Designing a minibinder against a MarR-type protein

The target, an HTH MarR-type domain-containing protein from Bacillales: MNSSELYNLHLEIKELSSLSQELVEPLLVKYDLTSVQYRALQLIVLNESIAVKDVSNHLKIKPAAGTALIDRLERKKMIKRVHSEDDRRVVFIQSTESGMEAYHSINKSLAKIFRDYYSVLNEEETERLKQIVGKLTEHVSSRIENKI

The starting binder, 66 residues long: MSASEFRRYLRRARRELRRRVGADDPKALRGFIEAAAAVLAEEPDEDEFVERVASLAEERYRRLRR

Predicted structure:
């Protein structure tokens, strides 16, 4: 394939990704969560306890945006702030039971959505797609590391 | 699953991943989060969770580190 055809292929992959996001959005709306709020909830639930600064760093958003996300999830009673007794300057974020239950329900529903999404592929096609994605990931990651 | 059980699952799986890759950097954490989310949806028992999360997270980490 020439460069023009490969660039168009990349644009098709981007369009597919956008369509798959449209599958997820109604589920998140049901729980009154934006995509970034869900990603924050996932990070907090699966990390047991995480410092406030690390939430924004991990999500690659500005600190002020991270604080706003945390405030929003706290108002929803999905997370709570906990101060370290050893260092009161350190504030940890932990999930509540309500937040953990919401995460598990959403995550299970997402798994079902993506099971259906990939259902048009047979086992061989799915495995080949996994290998192709891995190969591109390794290549791009290597190029980024060498550029530095 | 109770909160305490879930926290135990997470601790064991993170410890095992650290043992396998010798790292606790942001890329290792991201790989762990993604692997845990995928495996958890299948409602595994503790040993299954630990093994599958560590294996999948290790695979993802090594792809990003090469």
């Amino acid at each position: 394939m020439n460069s023009s055809e490969l660039y168009n292929l990349h644009l098709e992959i981007k369009e597919l990704s956008s369509l798959s996001q449209e599958l997820v959005e109604p589920l998140l709306v049901k729980y009154d969560l934006t995509s970034v709020q869900y990603r924050a909830l996932q990070l907090i639930v699966l990390n047991e306890s995480i410092a406030v600064k690390d939430v924004s760093n991990h999500l690659k958003i500005k600190p002020a945006a991270g604080t706003a996300l945390i405030d929003r999830l706290e108002r929803k009673k999905m997370i709570k702030r906990v101060h370290s007794e050893d260092d009161r300057r350190v504030v940890f974020i932990q999930s509540t039971e309500s937040g953990m239950e919401a995460y598990h329900s959403i995550n299970k529903s997402l798994a079902k959505i993506f099971r259906d999404y990939y259902s048009v592929l047979n086992e061989e096609e799915t495995e080949r797609l996994k290998q192709i994605v891995g190969k591109l990931t390794e290549h791009v990651s290597s190029r980024i590391e060498n550029k530095i | 699953m109770s909160a305490s059980e879930f926290r135990r699952y997470l601790r064991r799986a993170r410890r095992e991943l650290r043992r396998r890759v010798g790292a606790d950097d942001p890329k290792a954490l991201r790989g762990f989060i993604e692997a845990a989310a995928a495996v958890l949806a299948e409602e595994p028992d503790e040993d299954e969770f630990v093994e599958r999360v560590a294996s999948l997270a290790e695979e993802r980490y090594r792809r990003l580190r090469r």

The site is mostly helical and includes target residues 42–48, His58, 95–111 and 137–145. The binder's first two helices face the region around target Leu46, Met100 and His104, and its third reaches toward Glu138. All structures here are modelled, and every effect on binding is a judgment computed from the modelled interface, not a measurement.

Substitutions are always in the binder. Each mutant is made from, and compared with, the best design so far, called the incumbent.

Problem: What does Ala3Val do in the first helix?

Solution: Predicted binding is about the same. Alanine rests against target Met100, and the larger valine also reaches Glu97. That added contact brings no evident gain, so the starting design remains the incumbent.

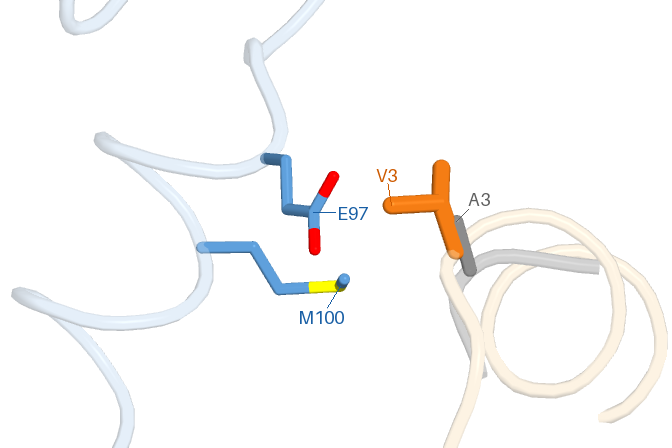
Ala3Val beside target Glu97 and Met100, with the old side chain gray, the new one orange and target residues blue. In every panel, a dashed line is a polar contact in that particular model; the text goes by what most predictions agree on, which may be fewer bonds.

Problem: How does the charge reversal Arg30Glu fare in the second helix?

Solution: It is predicted to impair binding. Arginine lies against target His58 and hydrogen-bonds to its backbone, despite the like charge of target Lys60 nearby. Glutamate keeps the packing but loses the bond, which probably matters more than relief from repulsion. Arg30 stays.

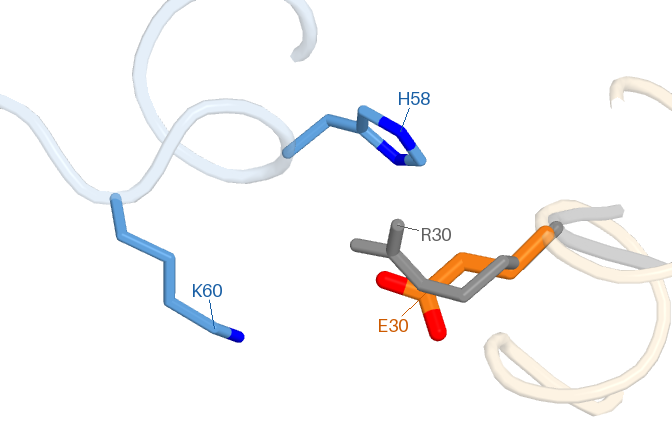
Arg30Glu with target His58 and Lys60.

Problem: What follows from adding a hydroxyl to the second helix with Ala37Ser?

Solution: Predicted affinity is higher. Alanine offers only a backbone hydrogen bond to target Asn107. Serine keeps it and adds hydrogen bonds to target Gln42 and Tyr103, while binder Leu40 shifts from target His104 to Tyr103. The hydroxyl seems to satisfy polar neighbors at little cost in space. This mutant becomes the incumbent.

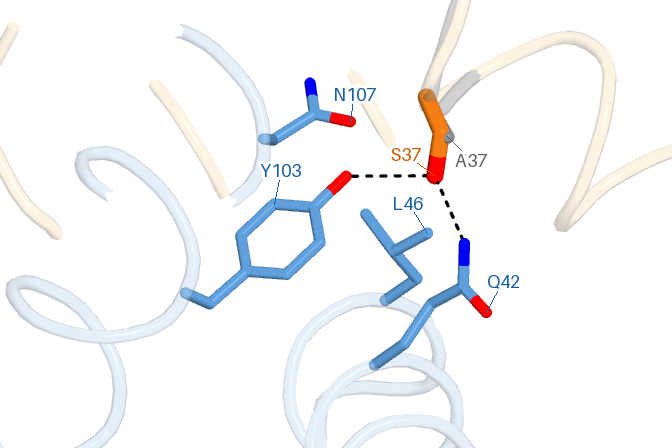
Ala37Ser among target Gln42, Leu46, Tyr103 and Asn107.

Problem: Does the branching of a side chain matter in Leu29Ile?

Solution: The calculation shows no clear preference. In the incumbent, this second-helix leucine lies against target Leu43, whereas isoleucine lies against His58. One packing contact apparently substitutes for another, and Leu29 is retained.

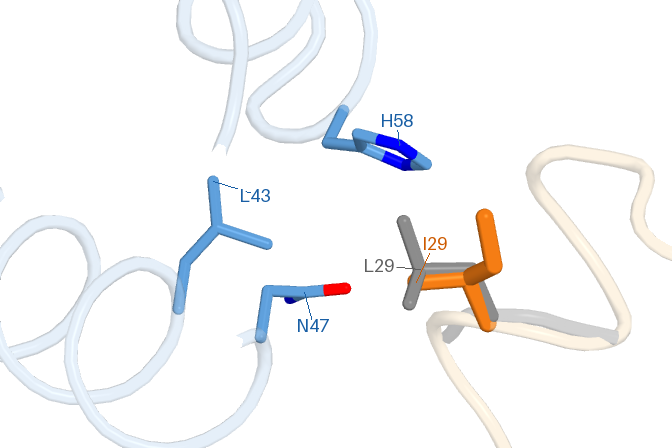
Leu29Ile near target Leu43, Asn47 and His58.

Problem: What is the combined effect of Arg11Lys, Glu43Gly and Arg63Met?

Solution: Predicted binding is weaker. Salt bridges disappear between first-helix Arg11 and target Glu48, and between loop residue Glu43 and target Lys108. In the third helix, methionine keeps the arginine's contacts with target Gly134 and Thr137 but not Glu138. A new bridge from binder Glu59 to target Lys130 evidently does not compensate. The blame cannot be divided, and all three are dropped.

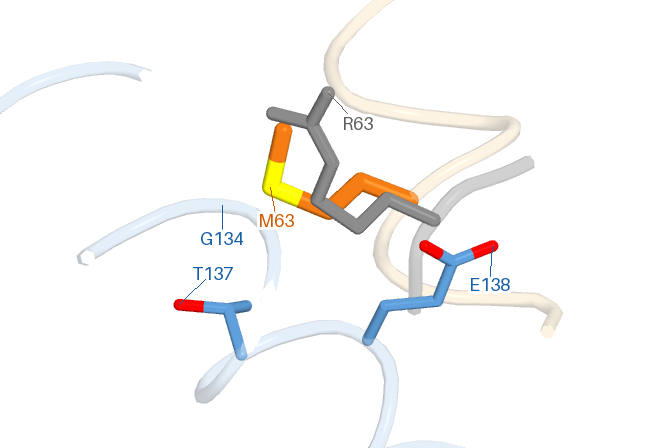
Arg63Met with target Gly134, Thr137 and Glu138.

Problem: How does the third helix take the charge reversal Arg52Asp?

Solution: Predicted affinity is essentially unchanged. Neither side chain makes lasting contact with the target, which probably explains why the charge matters so little. The incumbent stands.

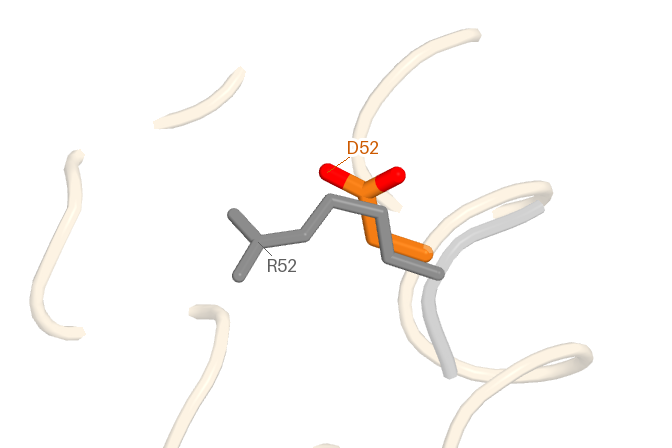
Arg52Asp, with no target residue close enough to show.

Problem: What happens when Leu29Ser, Leu40Tyr and Arg66Tyr are made together?

Solution: The calculation strongly disfavors them. Serine gives up the leucine's packing against target Leu43. Tyr40 keeps contact with target Tyr103 and adds packing and a hydrogen bond at His104. At the binder's end, Tyr66 lies against target Ser141, Ile144 and Glu145, where arginine made only glancing contact. Losing Leu29 may be costly, or the rings may fit poorly, but added contacts alone do not explain the result. None is kept.

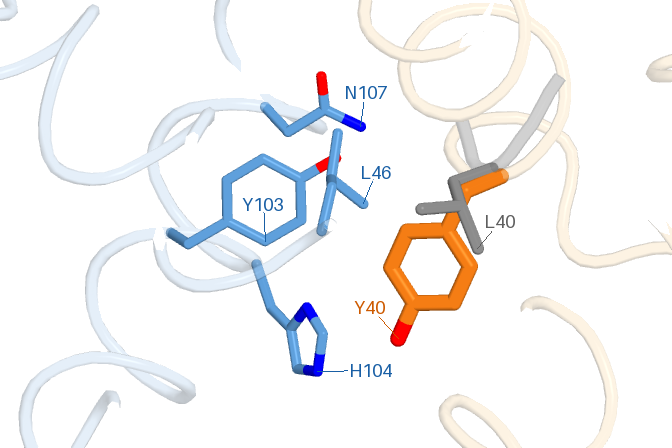
Leu40Tyr among target Leu46, Tyr103, His104 and Asn107.

Problem: What does Glu43Ile do in the loop after the second helix?

Solution: It is expected to hurt. Glutamate pairs with target Lys108, while isoleucine finds no stable partner. This single substitution points to the value of the salt bridge, and Glu43 stays.

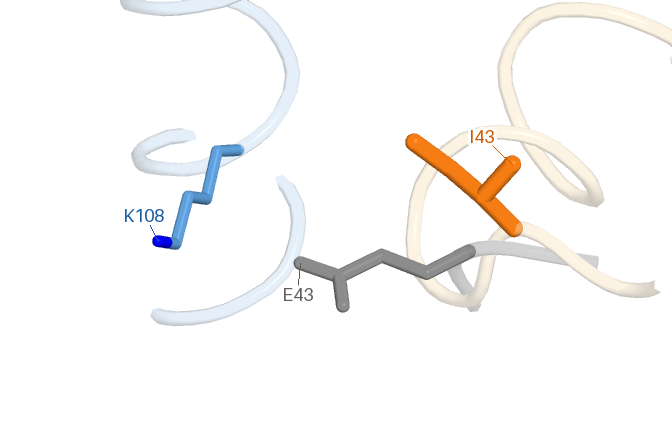
Glu43Ile beside target Lys108.

Problem: How does an aromatic ring fare at the same position, in Glu43Tyr?

Solution: Predicted affinity is lower. Tyrosine does lie against target Lys108, but it has no negative charge to offer. With the glycine and isoleucine mutants, this suggests that the position needs charge pairing more than bulk. Glu43 is retained.

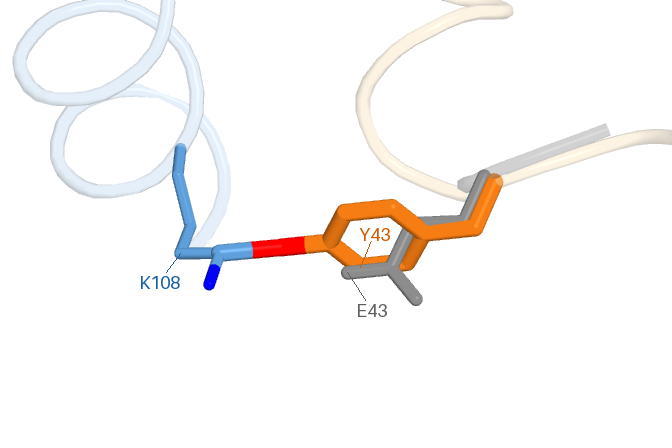
Glu43Tyr beside target Lys108.

Problem: What do Ala3Asn, Leu10Met and Ile33Ala do as a set?

Solution: Predicted binding is much weaker. In the first helix, Asn3 still meets target Met100 and Met10 still meets Leu46. In the second, Ile33 spans target Gln42, Leu43 and Leu46, but alanine reaches only Leu46. The lost hydrophobic packing is the likeliest cause, though it is not tested alone. The set is discarded.

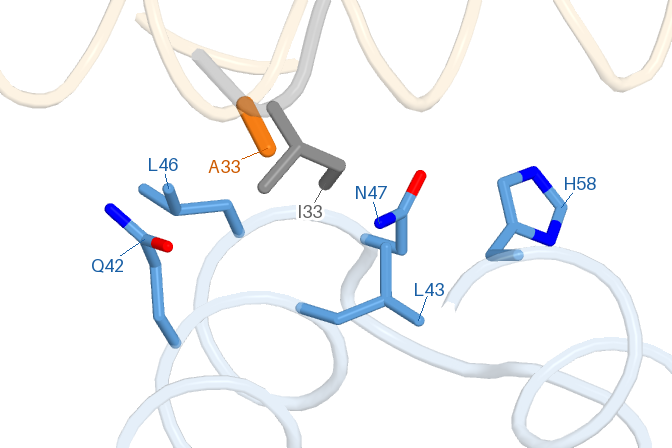
Ile33Ala with target Gln42, Leu43, Leu46, Asn47 and His58.

Problem: Where does the combination of Ile33Ala, Ser37Asp and Arg66Leu lead?

Solution: It is predicted to impair binding severely. The mutant cannot be placed on the target with confidence, so its contacts cannot be read. The incumbent's packing at Ile33 and hydrogen bonding at Ser37 are both plausible casualties, while Arg66 has little contact to lose. The incumbent is kept.

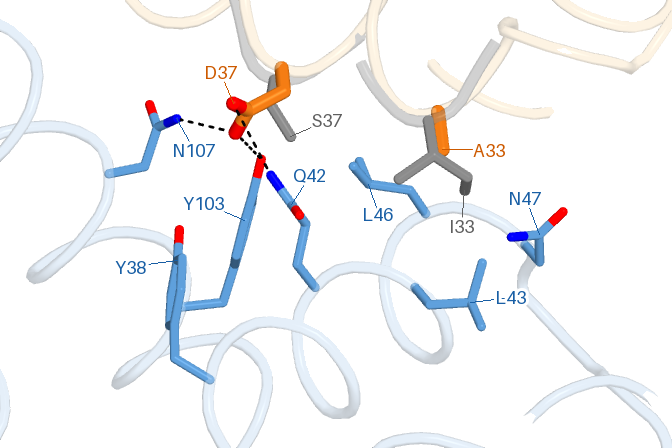
Ser37Asp and Ile33Ala near target Gln42, Leu43, Leu46, Tyr103 and Asn107.

Problem: What results from Ala3Gly, Ile33Val and Ser37Asp?

Solution: Predicted affinity is far lower. Glycine only grazes target Met100, and valine keeps Gln42 but loses the isoleucine's hold on Leu43 and Leu46. Aspartate hydrogen-bonds to target Gln42, Tyr103 and Asn107, so the site is not short of polar partners. Thinner packing, the cost of partly burying a charge, or both may be responsible. None is adopted.

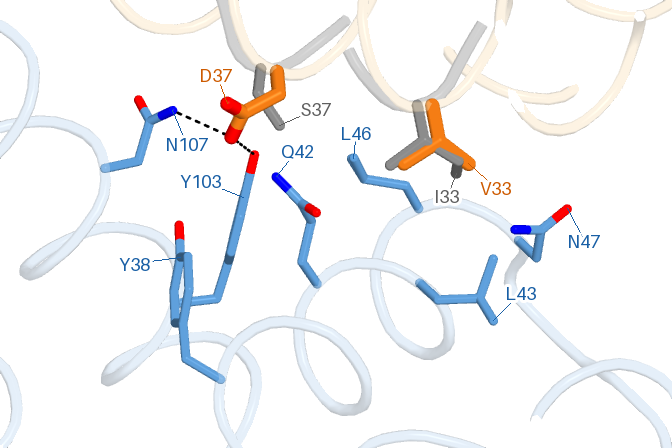
Ser37Asp and Ile33Val near target Gln42, Leu43, Leu46, Tyr103 and Asn107.

Problem: What is the effect of Leu40Ile in the second helix?

Solution: Predicted binding holds roughly level. Leucine packs against target Tyr103, while isoleucine only brushes Tyr103, His104 and Asn107. Meanwhile binder Phe6 gains contact with Tyr103, and binder Arg7 leaves target Glu48 to hydrogen-bond with Ser95. These shifts may offset the looser fit. Leu40 stays.

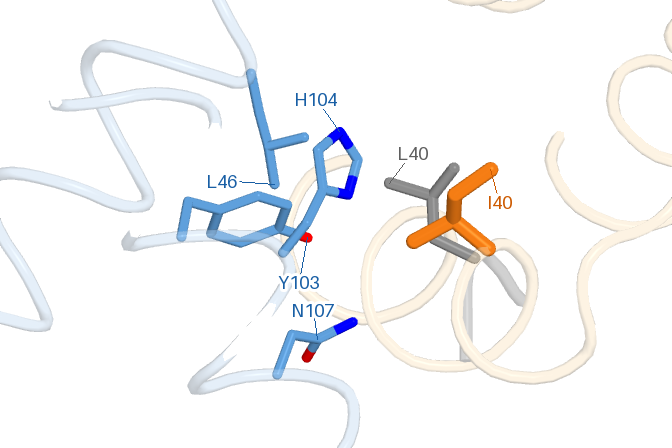
Leu40Ile among target Leu46, Tyr103, His104 and Asn107.

Problem: How do Leu10Tyr, Arg63Met and Arg66Lys fare together?

Solution: They are expected to hurt a great deal. Tyr10 keeps the leucine's packing on target Leu46 and adds hydrogen bonds to that residue's backbone and to Asn47. Met63 loses target Glu138, but Lys66 forms a salt bridge with it. These contacts do not account for so large a drop, and the incumbent is unchanged.

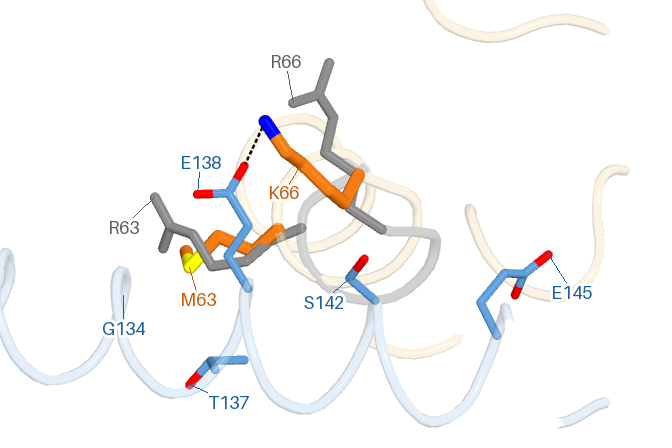
Arg63Met and Arg66Lys with target Gly134, Thr137, Glu138, Ser142 and Glu145.

Problem: What comes of Leu29Met, Arg63Asp and Leu64Ile?

Solution: The calculation disfavors this mutant. Methionine only skims target Leu43 and Asn47, in place of the leucine's packing on Leu43. Asp63 loses the arginine's contacts with target Gly134, Thr137 and Glu138, and Ile64 loses a faint touch on Thr137 and Ser141. Repulsion between aspartate and Glu138 could contribute, but is not isolated. All three are set aside.

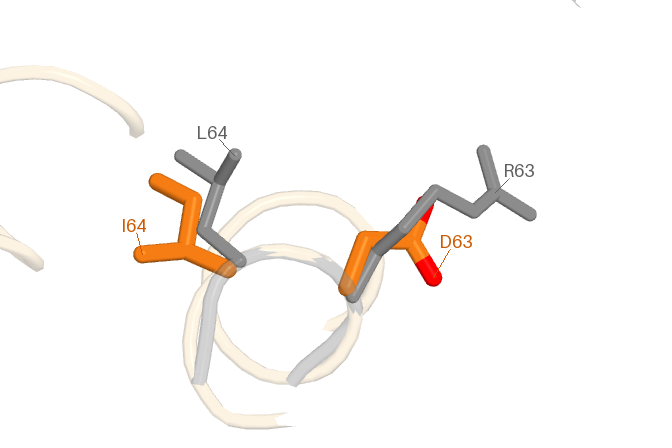
Arg63Asp and Leu64Ile, with the old binder laid onto the new pose and no target residue close enough to show.

Problem: What do Ala3Val, Phe6Met and Phe32Tyr do in combination?

Solution: Predicted binding is stronger. Val3 extends from target Met100 to Glu97 and Glu101. First-helix Met6 keeps the phenylalanine's contacts with target Met100 and His104 but releases Val45 and Leu46. In the second helix, Phe32 hardly reaches target Leu46, whereas tyrosine packs against it and hydrogen-bonds to its backbone. Binder Arg7 also moves from target Glu48 to Met100 and the Ser95 backbone.

The tyrosine hydroxyl is an appealing explanation, and Ala3Val alone was neutral earlier, but no substitution can be credited separately. All three join Ser37 in the new incumbent.

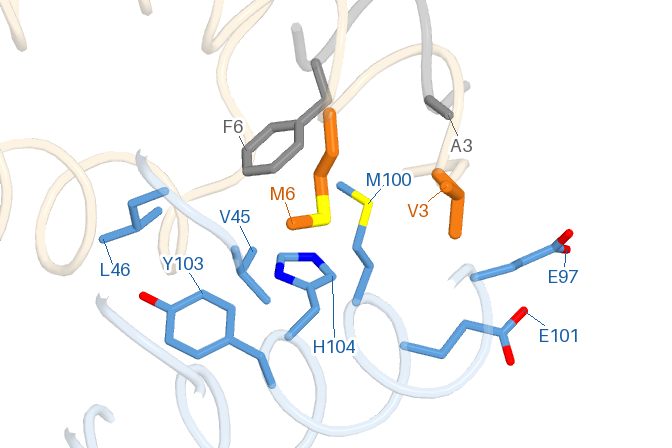
Phe6Met and Ala3Val near target Val45, Leu46, Glu97, Met100, Glu101 and His104.

Problem: How does this incumbent respond to Met6Leu, Arg7Ala and Arg66Leu?

Solution: Predicted affinity falls sharply. Leu6 keeps target Met100 but loses His104, as do binder Leu40 and Glu43. Ala7 cannot make the arginine's hydrogen bond to the target Ser95 backbone and scarcely reaches Met100. Position 66 is marginal before and after. The losses around the first helix are the likelier cause, and the mutant is discarded.

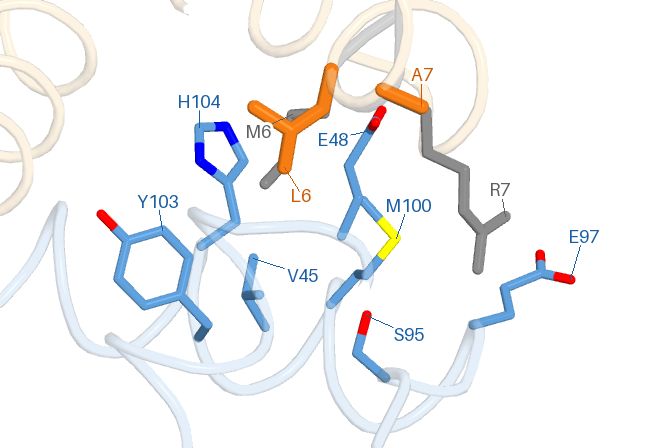
Met6Leu and Arg7Ala near target Ser95, Glu97, Met100 and His104.

The best design overall carries Ala3Val, Phe6Met, Phe32Tyr and Ala37Ser. Its modelled interface is confident, and its predicted binding is much stronger than that of the start.

The final binder: MSVSEMRRYLRRARRELRRRVGADDPKALRGYIEAASAVLAEEPDEDEFVERVASLAEERYRRLRR

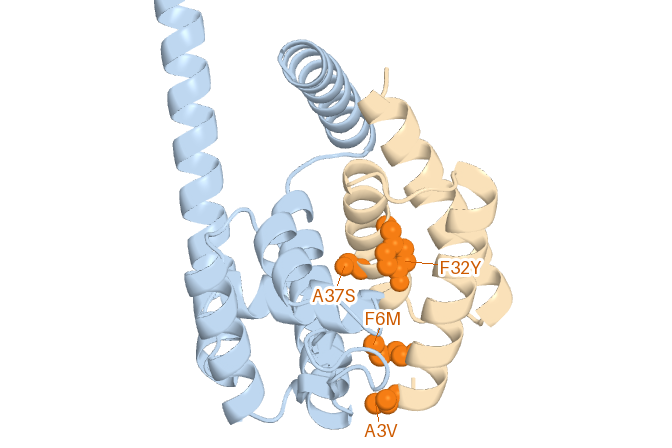
The whole final complex, with the target pale blue, the binder pale orange and side chains that differ from the start as orange spheres.

The predictions favor hydrophobic cover for target Leu43 and Leu46, supplied by binder Leu10, Leu29, Ile33 and Ala36, and for target Met100 and His104, supplied by Val3, Met6 and Leu40. Isoleucine is tolerated at binder positions 29 and 40. They also favor well-placed hydrogen bonds: a small, neutral serine at 37 for target Gln42 and Tyr103, and arginine at 30, which reaches the target His58 backbone in the starting model. Tyr32 and Arg7, bonding to the target backbone at Leu46 and Ser95, belong to the best design but are not tested individually.

Among charges, the calculation most clearly favors Glu43 opposite target Lys108. The final model also pairs binder Arg11 and Arg14 with target Glu48, Lys27 with Glu145, and Arg63 with Glu138. It argues against neutral residues at binder position 43 and glutamate at 30. Less certainly, since the evidence comes from combined substitutions, it argues against shrinking Ile33 or Arg7, aspartate at 37, replacing Arg63, and tyrosine at 10 or 40, even when new contacts appear.